Client: My target is stage V sporulation protein S from Thermotogota: MEILKVSSKSSPNKVAGAIVGSLKKNEKVEIQAIGAGAVNQASKSLAVARRFLEQEGLDLYVVPAFIEIQIGNETRTGISFKVYLQKSESKN

The starting binder is a nanobody: QLQLVESGGGLVQAGGSMRLSCAASRNVDFYVMGWHRQAPGKQRELVAKILGSYTNYADSVKGRFTISRDNTKNTVYLQMNSLKVEDTAVYYCAAVLSSSGEEYWGQGTQVTVSS

Where is the site?

Consultant: On the target's helices, at N13, K14, A16, G17, V20, G21, K24, V48, R51, F52, Q55 and E56. Numbering runs sequentially along each chain, with no antibody scheme. All structures and outcomes here are computed predictions, unverified by measurement.

Client: For the first step, I'm thinking about I50T in the binder's CDR2. Worth it?

Consultant: Probably not; binding is predicted to fall. Neither version has a reliable placement on the target, so contacts can't explain why.

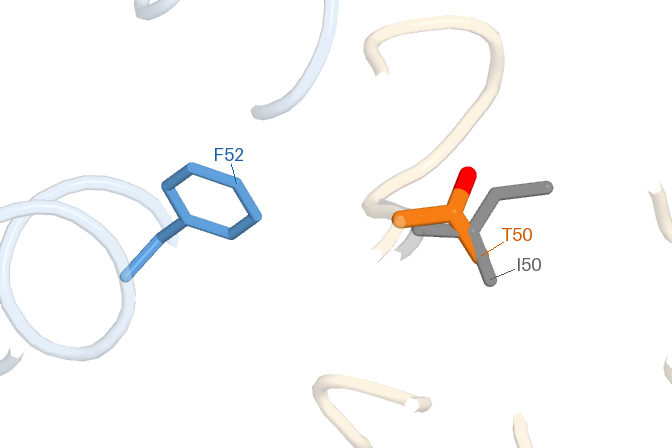
Binder I50T near target F52, with the old side chain gray, the new one orange and target residues blue. Each close-up shows one of several predicted models, with close polar atoms joined by dashes; a bond that most other predictions lack is treated as absent in the text.

Client: Is Y54S, also in CDR2, better, worse or the same as the start?

Consultant: Predicted to be worse. The placement stays uncertain, though losing the ring may remove useful contact surface.

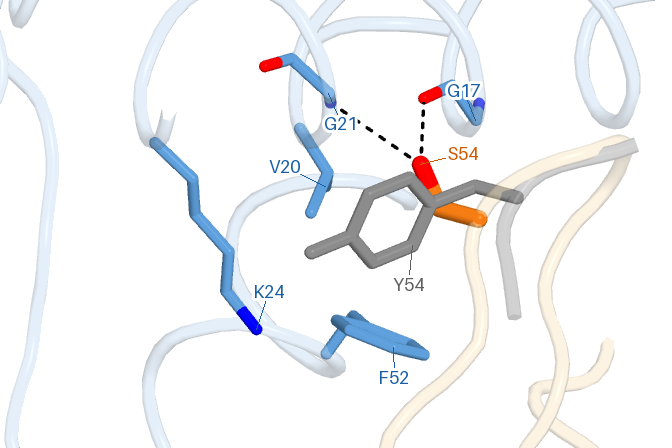
Y54S with target G17, V20, G21, K24 and F52.

Client: Does G52A, in the same loop, weaken or strengthen the association?

Consultant: It's expected to weaken it, again with no dependable contacts to interpret. The start remains the working design.

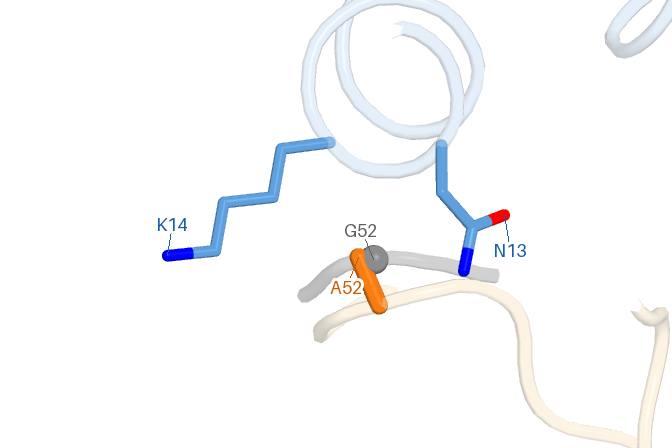
G52A with target N13 and K14.

Client: What's V32I, in CDR1, likely to do to binding?

Consultant: Likely enhance it greatly. The binder now takes a well-defined position, with I32 against target R51 and F52. The extra carbon plausibly fills space beside the arginine's stalk and the aromatic ring. V32I joins the working design.

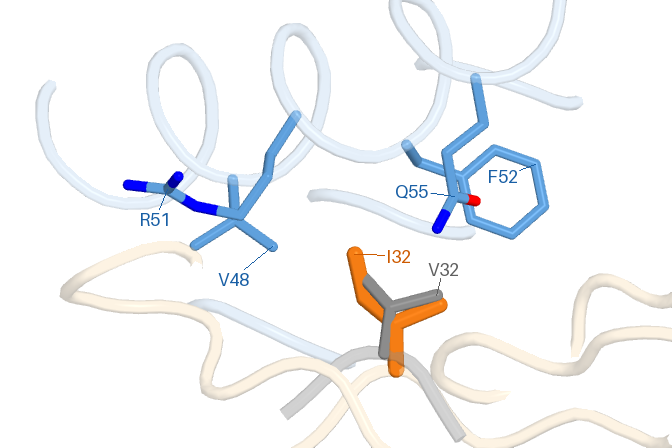
V32I with target V48, R51, F52 and Q55.

Client: CDR2's L51 rests against target N13, A16, G17, V48 and F52. Is L51V worth it?

Consultant: Probably not; predicted binding drops. Valine keeps only F52, apparently too short to reach the rest. Binder F30 gains contact with target P12, and binder G52 gains backbone hydrogen bonds to target N13, but binder S98 loses its bond to N13. L51 stays.

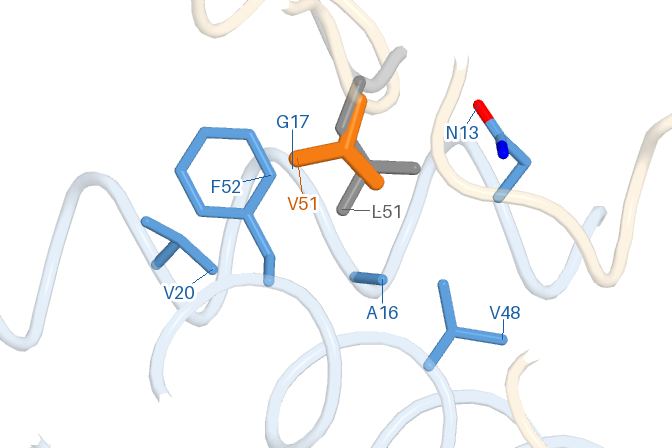
L51V with target N13, A16, G17, V48 and F52.

Client: CDR3's S100 just grazes target R51. How does S100D compare with the working design?

Consultant: Far worse in the prediction, with no reliable placement. An acid near arginine sounds attractive, but this loop may not accommodate the carboxylate.

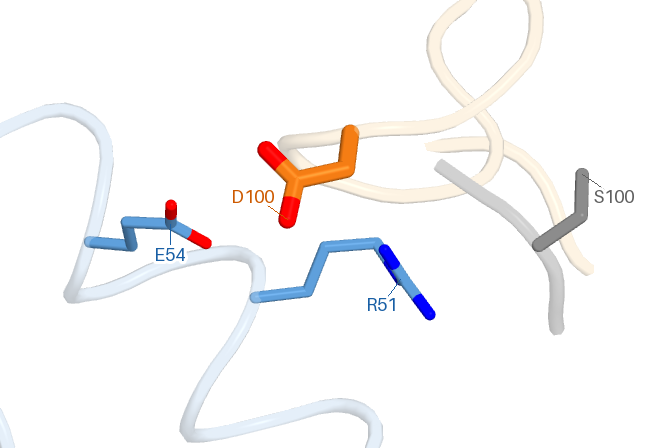
S100D laid onto the earlier design's pose, with target R51 and E54.

Client: Binder Y54 lies over target G17, V20, G21 and F52. Does Y54K weaken or strengthen binding?

Consultant: It's predicted to weaken it sharply, and the complex becomes uncertain. Those glycines leave a flat stretch of helix, which probably suits a ring better than a flexible, charged chain.

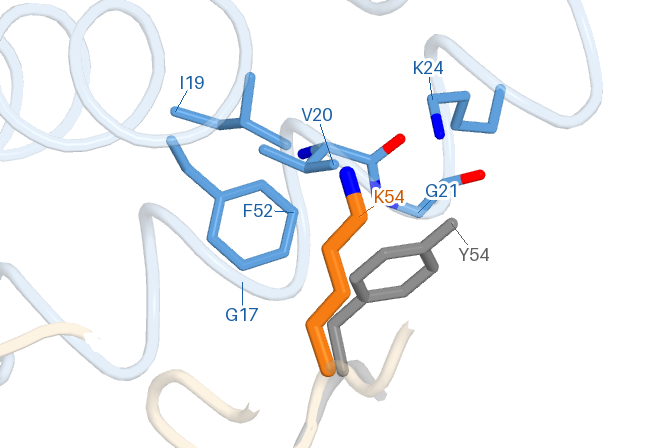
Y54K laid onto the earlier design's pose, with target G17, V20, G21, K24 and F52.

Client: Back to binder S100, at the edge of target R51. What's S100Y likely to do?

Consultant: Likely diminish binding greatly, leaving no clear docking position. Since aspartate also fares badly, the loop may need a small residue here. S100 stays.

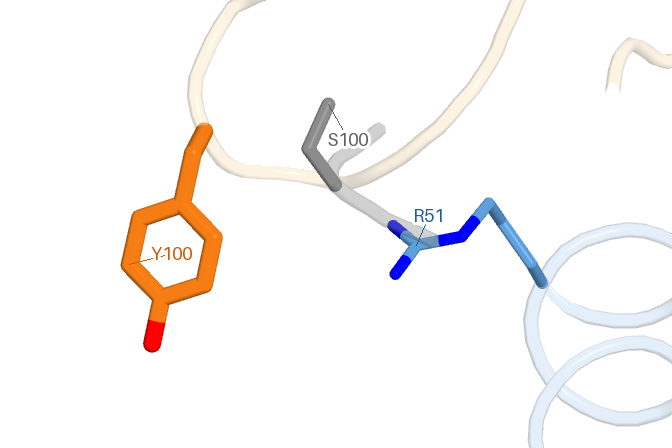
S100Y laid onto the earlier design's pose, with target R51.

Client: CDR1's F30 only brushes target N13. I'm thinking about F30D. Worth it?

Consultant: Probably, yes. A gain in binding is predicted. D30 makes the same marginal contact, so the reason is unclear; perhaps a polar group suits a position with so little to pack against. The working design now carries F30D/V32I.

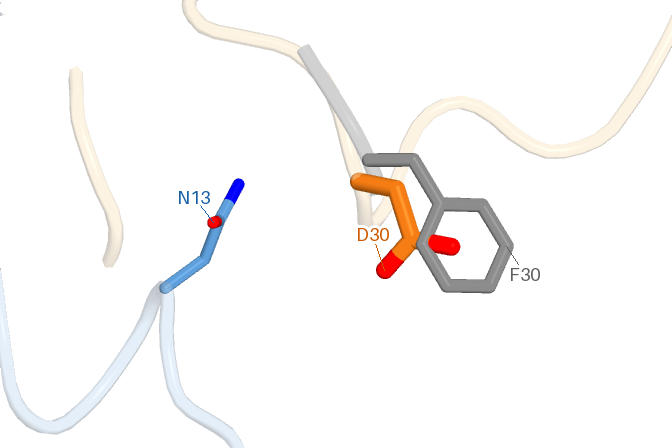
F30D with target N13.

Client: With D30 hardly reaching target N13, is D30L better, worse or the same?

Consultant: Worse, by the prediction, although L30's backbone hydrogen-bonds to N13. That fits the idea that a greasy side chain is unhelpful here. D30 stays.

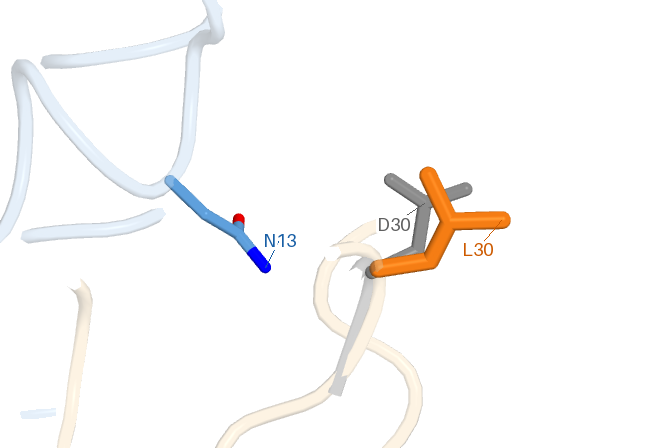
D30L with target N13.

Client: Binder I32 sits against target R51 and F52. Does I32L weaken or strengthen the association?

Consultant: It weakens the modelled association. Leucine meets the same residues and has the same size, so its different branching presumably fits less snugly.

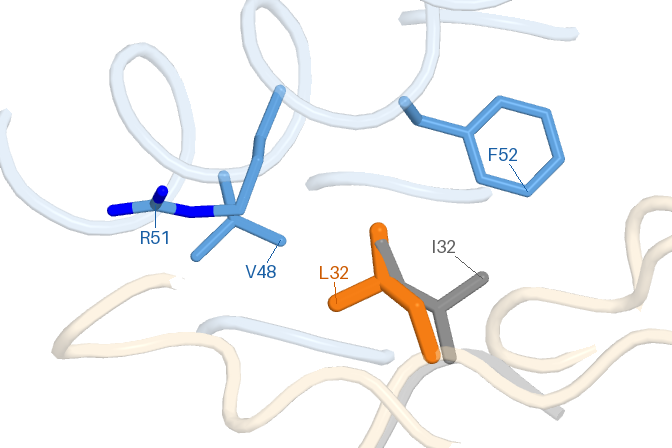
I32L with target V48, R51 and F52.

Client: What's L51Q likely to do, given that the leucine spans target N13, A16, G17, V48 and F52?

Consultant: Likely diminish binding severely. The binder no longer settles convincingly on the target. Burying a polar amide in this largely nonpolar patch is probably costly.

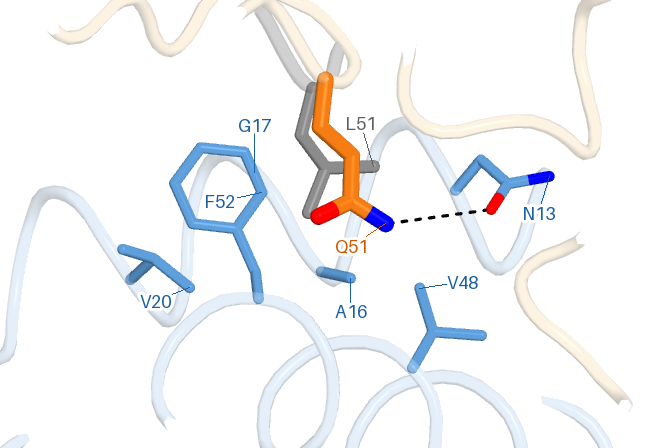
L51Q with target N13, A16, G17, V48 and F52.

Client: CDR3's S98 hydrogen-bonds to target N13, contacts V48 and bonds to R51 through its backbone. Is S98M a worthwhile step?

Consultant: Probably not; binding is predicted to fall steeply. Methionine touches N13 and V48 and keeps the backbone bond, while binder V96 gains contact with target R51. The hydrogen bond to N13 disappears, however, suggesting that the small hydroxyl matters more than added packing.

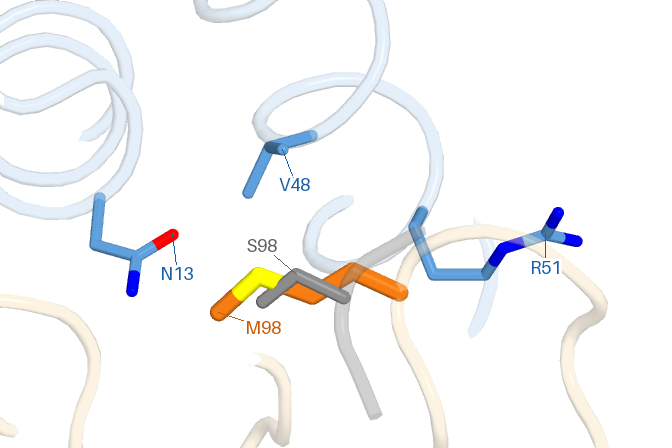
S98M with target N13, V48 and R51.

Client: Binder G52 skims target N13 and K14. Is G52Y better or worse than the working design?

Consultant: Much worse, as computed. Tyrosine does lie against K14, but the loop may need glycine's compactness or backbone freedom, which would also explain G52A.

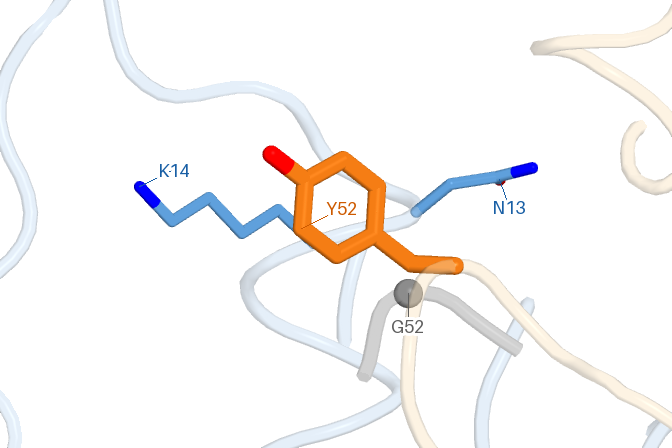
G52Y with target N13 and K14.

Client: CDR3's G101 has only a glancing contact with target R51. Does G101V weaken or strengthen binding?

Consultant: It's expected to weaken it greatly, and no trustworthy placement remains. A branched side chain may distort this part of the loop.

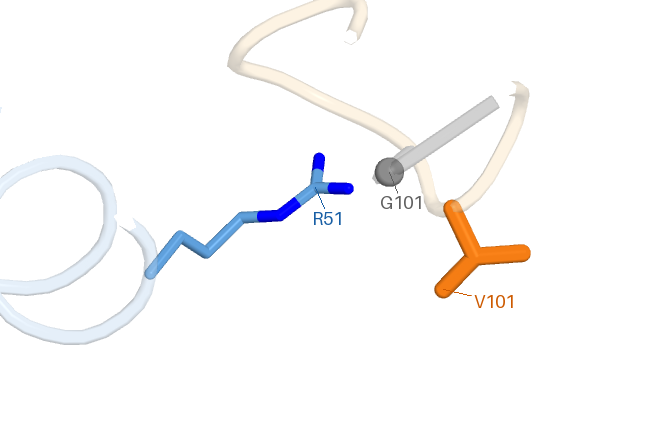
G101V with target R51.

Client: CDR1's D29 hydrogen-bonds to target N13 through its backbone. What's D29N likely to do?

Consultant: Likely nothing. The bond persists, presumably because it doesn't depend on the side chain's charge. The working design keeps D29.

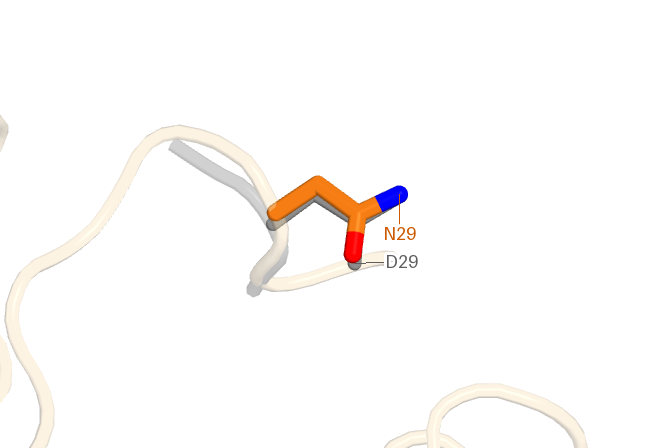
D29N, with no target residue close enough to be drawn.

Client: I'm thinking about G101N, at that glycine bordering target R51. Worth it?

Consultant: Probably not; a large loss of binding is predicted. N101 still scarcely meets R51, and binder S100 gains a backbone hydrogen bond to it, so contacts don't explain the loss. Together with G101V, this suggests the loop's shape relies on glycine.

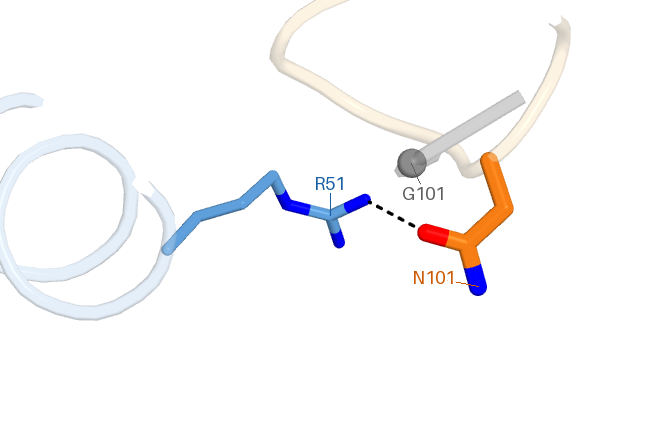
G101N with target R51.

Client: Returning to binder I32, against target R51 and F52: is I32F better, worse or the same?

Consultant: Predicted to be better. F32 keeps both contacts and reaches target Q55. Backbone hydrogen bonds also appear from binder Y31 to target N13 and from binder S100 to target R51. The broad ring probably covers this surface better than valine, isoleucine or leucine. The mutation is carried forward.

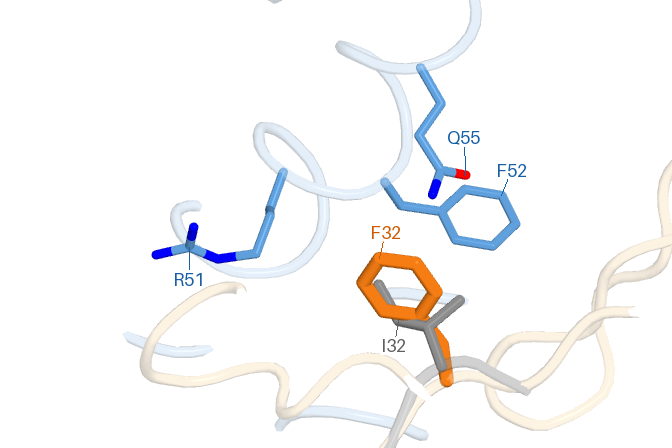
I32F with target R51, F52 and Q55.

Client: Does G52R, where the glycine lightly touches target N13 and K14, weaken or strengthen the association?

Consultant: It's predicted to weaken it drastically, leaving the placement unresolved. Charge repulsion from K14 could contribute, but alanine and tyrosine also lose, so a need for glycine is the simpler inference.

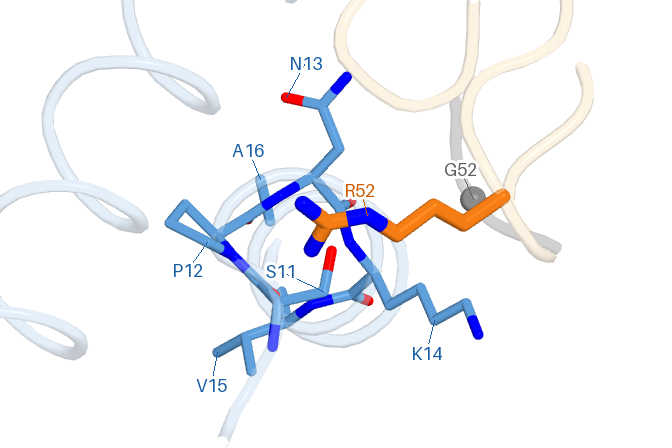
G52R laid onto the earlier design's pose, with target residues S11 through A16.

Client: Which variant ranks highest overall?

Consultant: The one carrying F30D/V32F relative to the start. It has a confidently modelled interface and is predicted to bind far better than the starting design.

Its sequence is: QLQLVESGGGLVQAGGSMRLSCAASRNVDDYFMGWHRQAPGKQRELVAKILGSYTNYADSVKGRFTISRDNTKNTVYLQMNSLKVEDTAVYYCAAVLSSSGEEYWGQGTQVTVSS

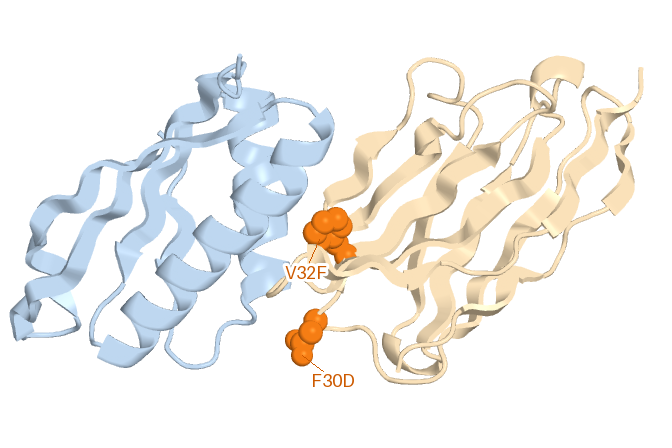
The whole final complex, with the target pale blue, the binder pale orange and the side chains of F30D/V32F as orange spheres.

Client: So what does this target want from a binder?

Consultant: The predictions favor nonpolar packing around target F52. That means phenylalanine at binder position 32, leucine at 51 reaching across to target A16 and G17, and tyrosine at 54 covering the glycine-rich stretch and hydrogen-bonding to target K24. Binder K49 adds a salt bridge to target E56 and hydrogen bonds to Q55 and the F52 backbone, though no mutation tests it.

Target N13 and R51 are the polar anchors. N13 bonds to binder S98 and the backbones of D29 and Y31, while R51 bonds to the backbones of binder S98, S99 and S100. The predictions favor serine at 98 and 100, glycine at 52 and 101, and aspartate over a hydrophobic residue at 30. Isoleucine is preferred to threonine at 50, on less certain structural grounds.

They argue against shorter or more polar side chains at 51 and 54, and against added bulk at those serines and glycines, even where it creates new contacts.